The target is a DUF1330 domain-containing protein from Gammaproteobacteria: MRFEMLVGLNLSNESLYTAYREAMAPLLTAHEGGFGCDFKVSEVLKAPADTGDATSINRVFTIYFASEQQKDAFFNHEAYQAIKAEYFEKSVNSTTIIASYFNTN

The starting binder is a nanobody (VHH), numbered sequentially along its chain: EVQLVESGGGLVQAGGSLRLFCAASGFTDSNYITAWLRQAPGKRREWVALILEDGRTFYADSVKDRFTISRDNAKNTVSLQMNSLKPEDTAIYFCARTEDGDTSLWGQGTQVTVSS

Predicted starting complex, target first:
């Protein structure tokens, strides 16, 4: 059973976000994680009233880990923190966790 | 066409040294993110070292202070200097670069065998 998150982003710099994905992916793989679905959003048609930043989502994807413990280990890793500061924080205006769940796959 | 090729592996006595090379072709950038990973028989793939575009480096605890990742832009290569080798360093070593965010390019690997 793996831990998955459905995530929406408001990207401000697509090139820099691509560099983020390139930098973090080997570390993600070493933590038994990966990406599932990955979509560019052409238009947000409806969003719940209390999700302010959700109306500006332009990227949606799933990210998974073998366990929630592996997810926590990955996001707390010092190499990830450096990658986040250099690439993610400079390319992403907001992050929305749309759903988190356990998957049997 | 983008390709990664690992080389420099071999058989070495414990306490010895080896230098691995990762040659990249088809890339136009001089500063690219490269990782080294390794896989021992019957074990999961293990992250070893990372060099970022700006040259910052990070290492797994098991290899810290013994291994050094470096980049030679003139030769379009990344290398892994491995010192004070131990039998538990025996593995196939892979270099990796991710394209398009979630696609990793891997070489075929180079075998490192450390005898006791």
């Amino acid at each position: 059973m793996r831990f998955e998150m459905l995530v929406g982003l408001n990207l401000s710099n697509e090139s820099l976000y691509t560099a983020y994905r390139e930098a973090m992916a080997p570390l993600l793989t070493a933590h038994e994680g990966g990406f599932g679905c990955d979509f560019k959003v052409s238009e947000v048609l409806k969003a719940p009233a209390d999700t302010g930043d959700a109306t500006s989502i332009n990227r949606v994807f799933t990210i998974y880990f073998a366990s929630e413990q592996q997810k926590d280990a990955f996001f707390n890793h010092e190499a990830y923190q450096a990658i986040k500061a250099e690439y993610f924080e400079k390319s992403v205006n907001s992050t929305t966790i749309i759903a988190s769940y356990f998957n049997t796959n | 066409e983008v390709q990664l090729v690992e080389s420099g592996g071999g058989l070495v006595q414990a306490g010895g040294s080896l230098r691995l090379f990762c040659a990249a072709s088809g890339f136009t950038d001089s500063n690219y993110i490269t990782a080294w990973l390794r896989q021992a028989p019957g074990k999961r793939r293990e992250w070893v070292a990372l060099i970022l575009e700006d040259g910052r480096t990070f290492y797994a605890d098991s290899v810290k202070d013994r291994f050094t990742i470096s980049r030679d832009n003139a030769k379009n290569t990344v290398s892994l200097q491995m010192n004070s080798l131990k039998p538990e360093d025996t593995a196939i070593y892979f270099c990796a670069r991710t394209e398009d965010g979630d696609t990793s390019l891997w070489g075929q690997g180079t075998q490192v065998t450390v005898s006791s």

The site is mainly helical. One stretch of the target presents Ala23, Ala25, Pro26, Leu27 and Ala30, flanked by Arg21, Glu22 and Glu32; another presents Ala79, Ala82 and Ile83 between Glu78 and Glu86. The binder's Trp47 rests against target Leu27, Ala30 and His77, while its Arg44 and Arg56 form salt bridges with target Glu32 and Glu86. All structures and binding outcomes here are computed, not measured. Each mutant is compared with its parent, the best design so far, which only an improvement replaces.

Predicted affinity for the double mutant F58M/E99V is compromised. In the parent, Phe58 of CDR2 covers target Ala79 and Ala82, whereas Glu99 of CDR3 has no stable partner. The mutant cannot be placed reliably, and neither substitution can be singled out.

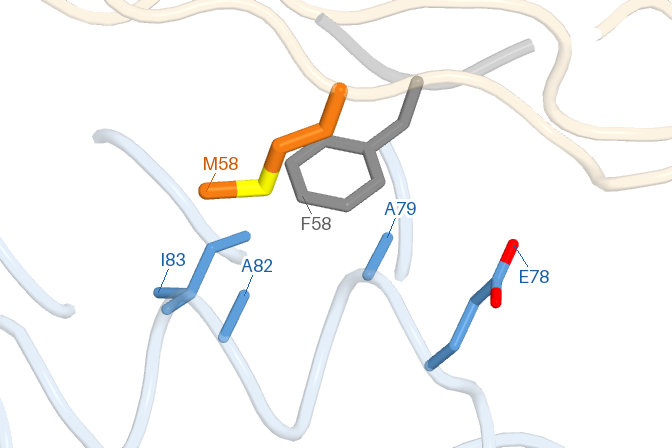
F58M near target Ala79 and Ala82, with the old side chain gray, the new one orange and target residues blue. In every panel, a dashed line is a polar contact in that particular model; the text counts only contacts that most of the models share.

With G101H, in CDR3, modelled binding worsens. Gly101 skims target Arg21, Glu22 and Ala25. An imidazole ring may be hard to accommodate here, although the mutant yields no dependable pose to confirm this.

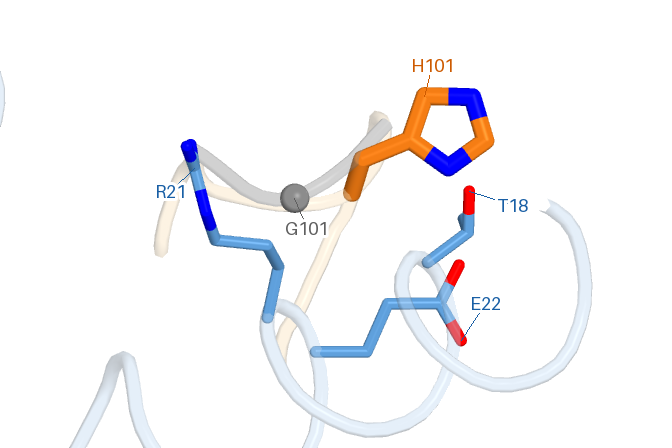
G101H beside target Thr18, Arg21 and Glu22.

For the I33T mutant, predicted affinity rises. Ile33 of CDR1 lies against target Ala23; threonine keeps that contact and adds Pro26. Binder Leu37 also meets target Ala30, and binder Lys64 pairs with target Glu78, suggesting that the smaller side chain lets the surfaces settle together. I33T is carried forward.

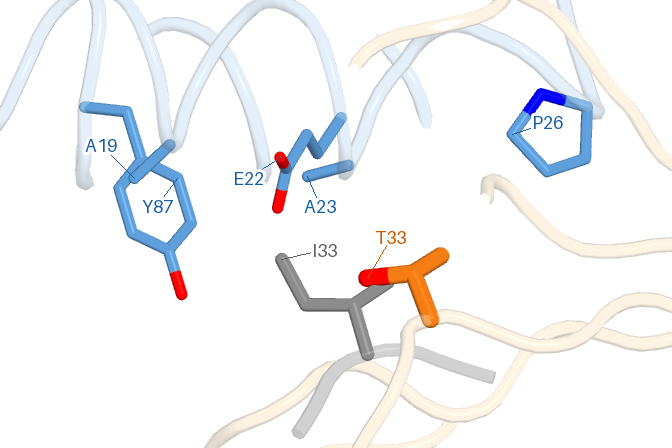
I33T beside target Ala23 and Pro26.

Computed affinity for D100A is reduced. Asp100 of CDR3 has no persistent target contact and the mutant's placement is uncertain, so the contacts leave this loss unexplained.

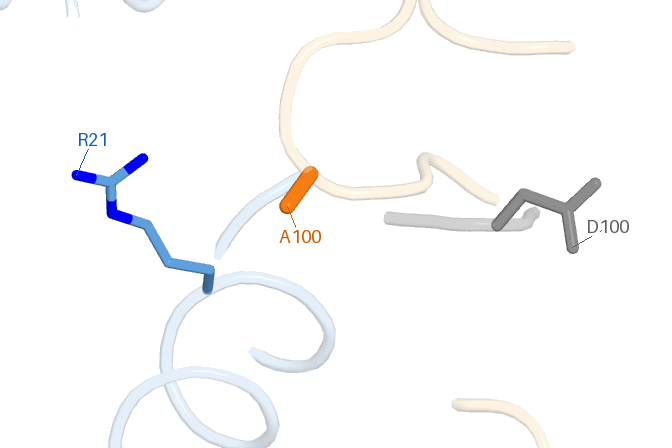
D100A, overlaid on the parent's pose, near target Arg21.

When D102H is introduced in CDR3, predicted binding weakens. Asp102 only grazes target Ala25 in this parent, and histidine finds no steady partner. So small a contact hardly accounts for the result.

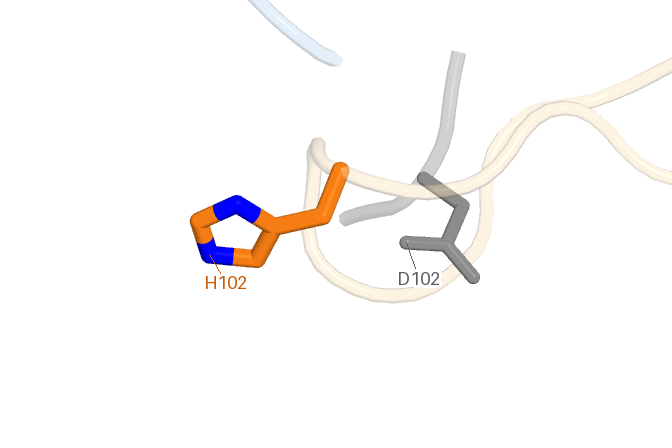
D102H, with no target residue close enough to draw.

For D54S/S104T, expected affinity stays about level. In CDR2, Ser54 exchanges a like-charge approach to target Glu86 for a hydrogen bond. In CDR3, however, Thr104 loses serine's hydrogen bond to target Thr29. The contacts of binder Thr33 with target Pro26 and binder Lys64 with target Glu78 also disappear. Gains and losses may cancel, and the parent is retained.

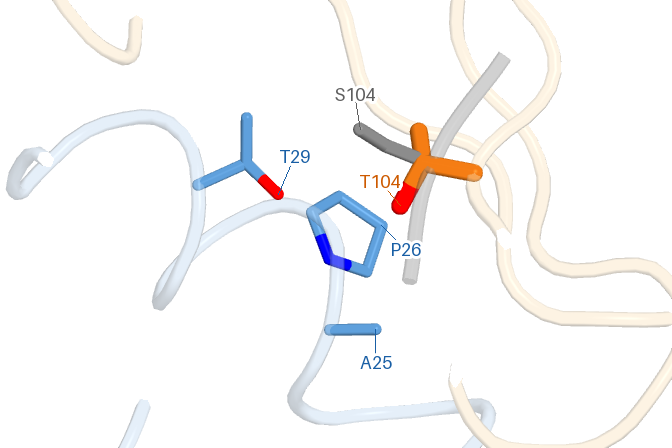
S104T beside target Ala25, Pro26 and Thr29.

Predicted affinity for D102G is compromised. Glycine brushes target Ala25 just as aspartate does, so the cause may lie in loop conformation, about which the contacts say little.

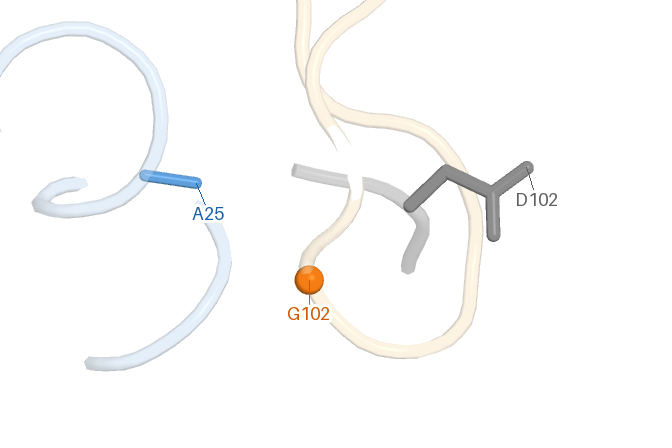
D102G near target Ala25.

With T98G and D102G together, modelled binding improves. Thr98 of CDR3 presses against target Glu22 and Ala25, whereas Gly98 only skims these and Pro26. Gly102 now lightly meets target Arg21, Ala25, Leu28 and Phe35, and binder Gly101 gains a backbone hydrogen bond to Arg21. A like-charge approach of binder Asp61 to target Glu78 also disappears. Because D102G alone is unfavorable, T98G makes the difference in this pairing, perhaps by letting the loop settle along the helix. Both substitutions enter the parent.

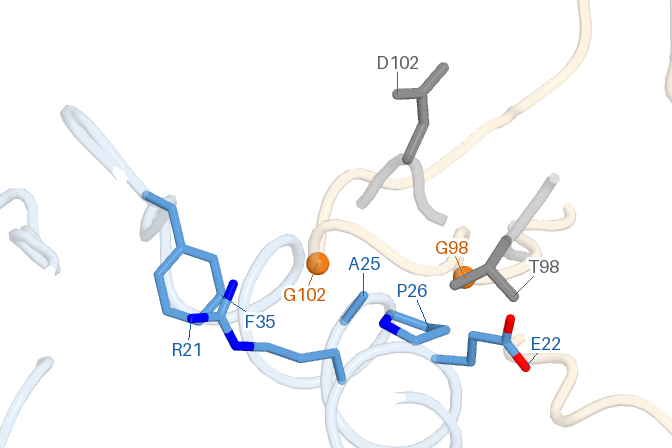
T98G and D102G with target Arg21, Glu22, Ala25, Pro26 and Phe35.

For L52M, predicted affinity rises sharply. Leu52 of CDR2 contacts target Ile83, but methionine spans Ala82, Ile83 and Glu86. Its longer, unbranched side chain plausibly follows the helix surface better. Binder Leu37 loses target Ala30, while binder Asp100 sheds a like-charge approach to target Glu22. This mutant becomes the parent.

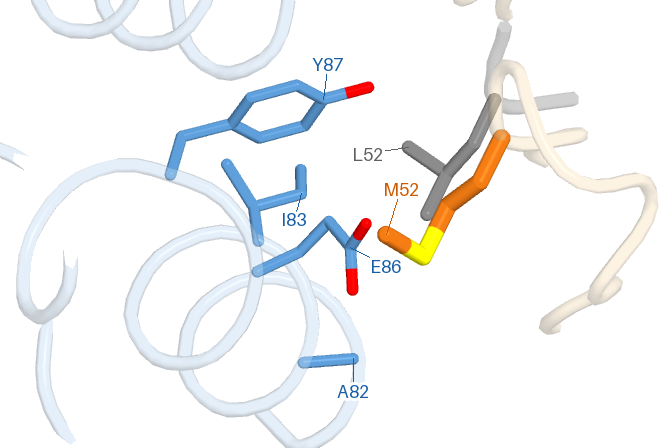
L52M beside target Ala82, Ile83, Glu86 and Tyr87.

Computed affinity for F58L is severely compromised. The phenyl ring lies across target Glu78, Ala79 and Ala82, of which leucine retains only Ala82. Binder Trp47 and Leu50 pick up target Ala79 and Ile83, but binder Met52 loses Ile83, and binder Asp61 again nears Glu78. A broad, flat ring appears better suited to covering these small alanines.

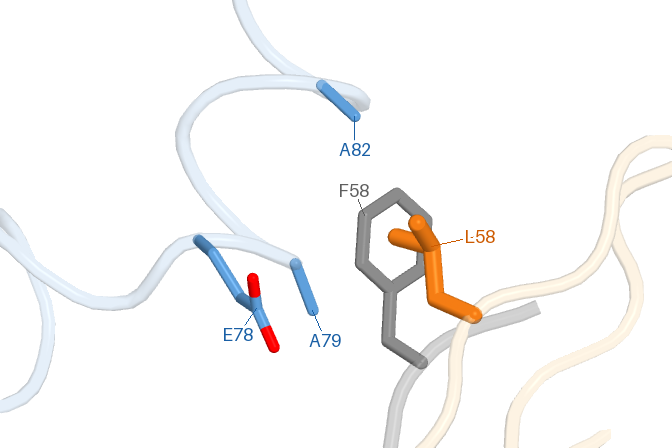
F58L against target Glu78, Ala79 and Ala82.

With F58V/D100V, predicted binding worsens greatly. Val58 reaches only target Ala82. Val100 adds target Thr18 and Arg21 to aspartate's contact with Glu22, and its backbone bonds to Arg21 in place of Gly101's. Binder Glu53 loses its hydrogen bond to target Tyr87. The missing ring is a likely cause, given F58L, although the effect of D100V is not isolated.

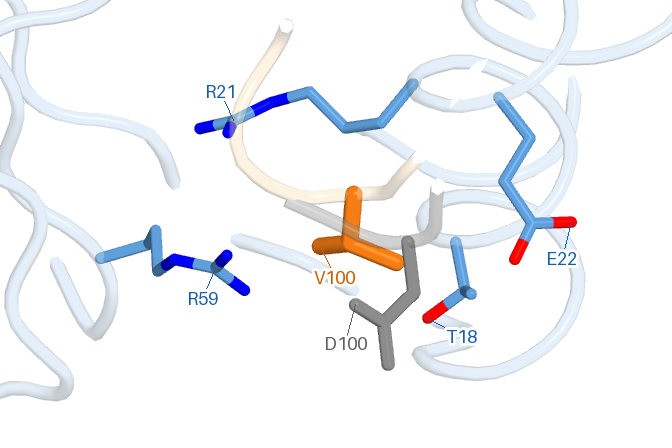
D100V near target Thr18, Arg21 and Glu22.

For F58A, expected affinity falls steeply. Alanine makes no lasting contact with the patch the ring covered, and the hydrogen bonds from binder Glu53 and Gly101 to target Tyr87 and Arg21 vanish. Phe58 may therefore help to position the wider interface.

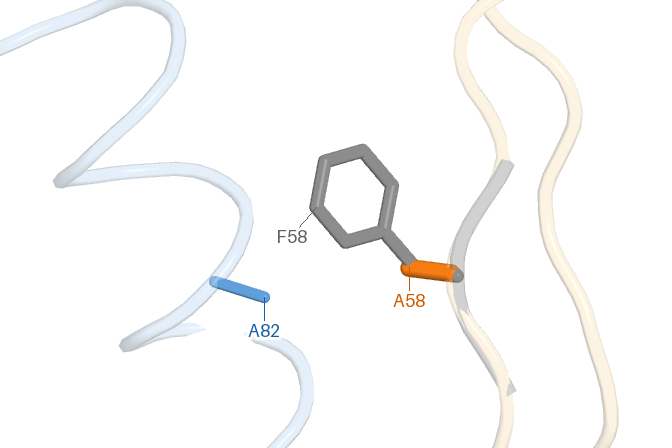
F58A near target Ala82, with the parent overlaid on the mutant's pose.

Predicted affinity for F58I/D100L is much reduced. Ile58 keeps target Ala79 and Ala82 but not Glu78. Leu100 trades target Glu22 for Thr18 and Arg21, bonding to the latter through its backbone, while binder Glu53 and Gly101 again lose their hydrogen bonds. New CDR3 packing apparently cannot make up for these losses.

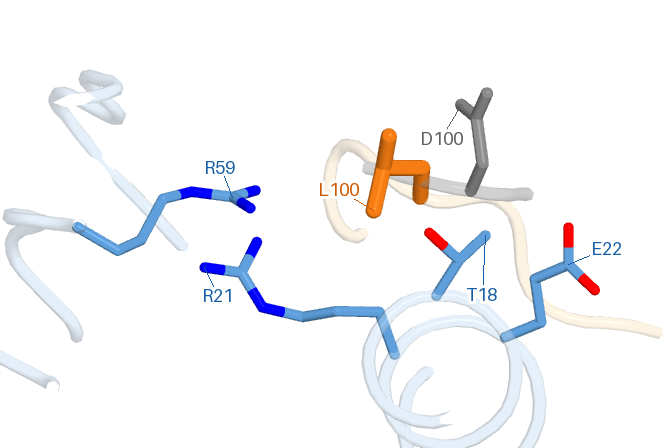
D100L near target Thr18, Arg21 and Glu22.

When M52V and G98I are combined, modelled binding becomes far weaker, and no reliable pose emerges. Valine may lack methionine's reach across target Ala82, Ile83 and Glu86, and isoleucine may crowd target Glu22, Ala25 and Pro26. Either or both could be responsible.

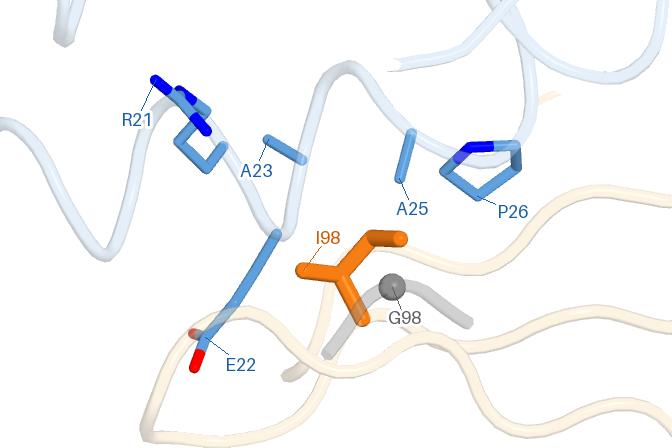
G98I, overlaid on the parent's pose, beside target Glu22, Ala25 and Pro26.

For G101N, predicted affinity is essentially level. The hydrogen bond to target Arg21 survives, as is reasonable for a bond made by the backbone, although binder Asp100 loses its packing against target Glu22. The parent keeps glycine.

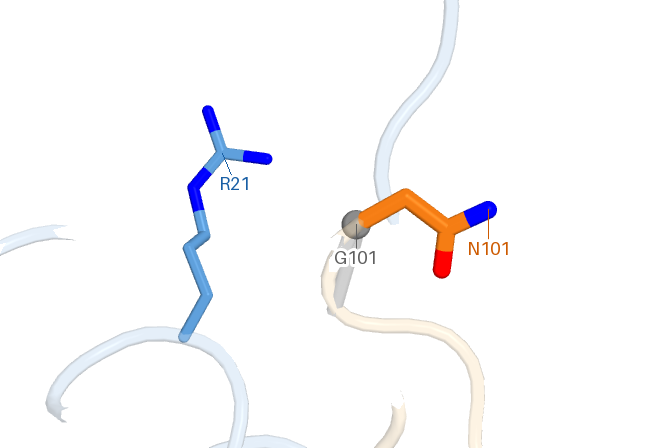
G101N beside target Arg21.

Computed affinity for G101A is likewise little altered. Again the backbone bond to target Arg21 persists and binder Asp100 leaves target Glu22. This parent seems to tolerate a modest side chain at position 101 without profiting from it.

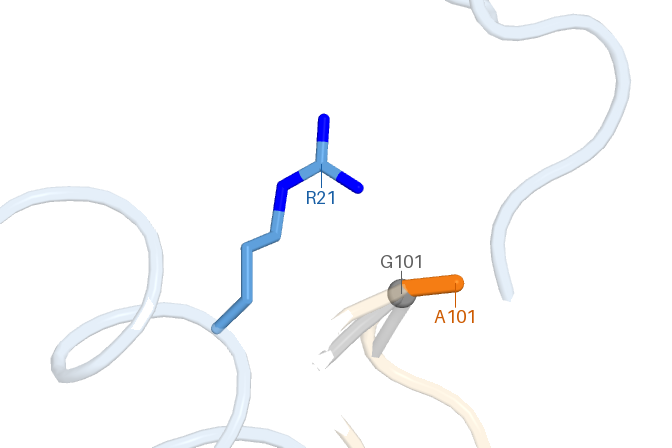
G101A beside target Arg21.

With F58Y/R97S, predicted binding worsens greatly. Tyr58 still covers target Glu78, Ala79 and Ala82, and Ser97 of CDR3 grazes target Pro26 as arginine does. These contacts offer no explanation; the added hydroxyl might be costly to bury, or Arg97 might support the loop.

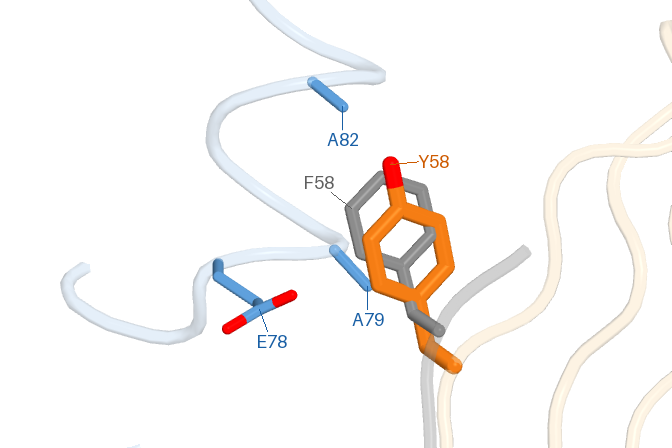
F58Y against target Glu78, Ala79 and Ala82.

For G98D, expected affinity falls sharply. The mutant has no trustworthy pose, but Gly98 lies close to target Glu22, Ala25 and Pro26. Aspartate would probably add bulk where there is little room, along with a negative charge beside Glu22.

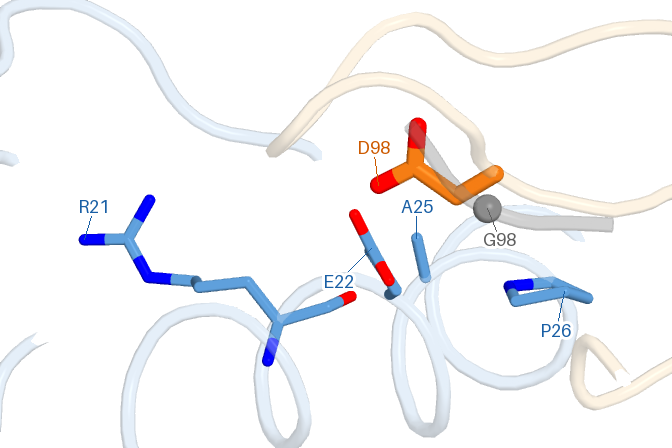
G98D beside target Arg21, Glu22, Ala25 and Pro26.

The best design carries I33T, L52M, T98G and D102G, has a confidently modelled interface, and is predicted to bind far better than the starting nanobody: EVQLVESGGGLVQAGGSLRLFCAASGFTDSNYTTAWLRQAPGKRREWVALIMEDGRTFYADSVKDRFTISRDNAKNTVSLQMNSLKPEDTAIYFCARGEDGGTSLWGQGTQVTVSS

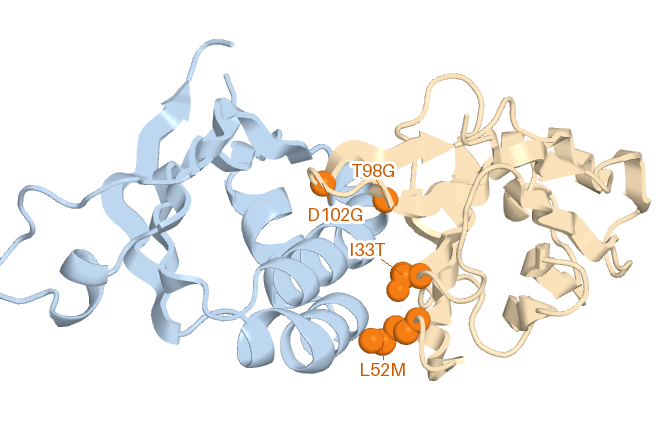
The final complex, with the target pale blue, the binder pale orange, and I33T, L52M, T98G and D102G as orange spheres.

The predictions favor broad nonpolar coverage of the target helix from Glu78 to Glu86, supplied by phenylalanine at binder position 58 and methionine at 52. Against the target stretch from Arg21 to Pro26 they favor small residues: threonine at 33 and glycine at 98, the latter accompanied by glycine at 102, with the backbone at 101 free to bond to Arg21. Around these, the favored model retains binder Trp47 on target Leu27, Ala30 and His77, the salt bridges of binder Arg44 and Arg56, and hydrogen bonds from binder Glu53 and Ser104 to target Tyr87 and Thr29, although none of these is tested alone. The predictions argue against aliphatic replacements for Phe58, acidic and probably bulky side chains at 98, and removing Asp100 or Asp102 in isolation merely because it seems to make little contact.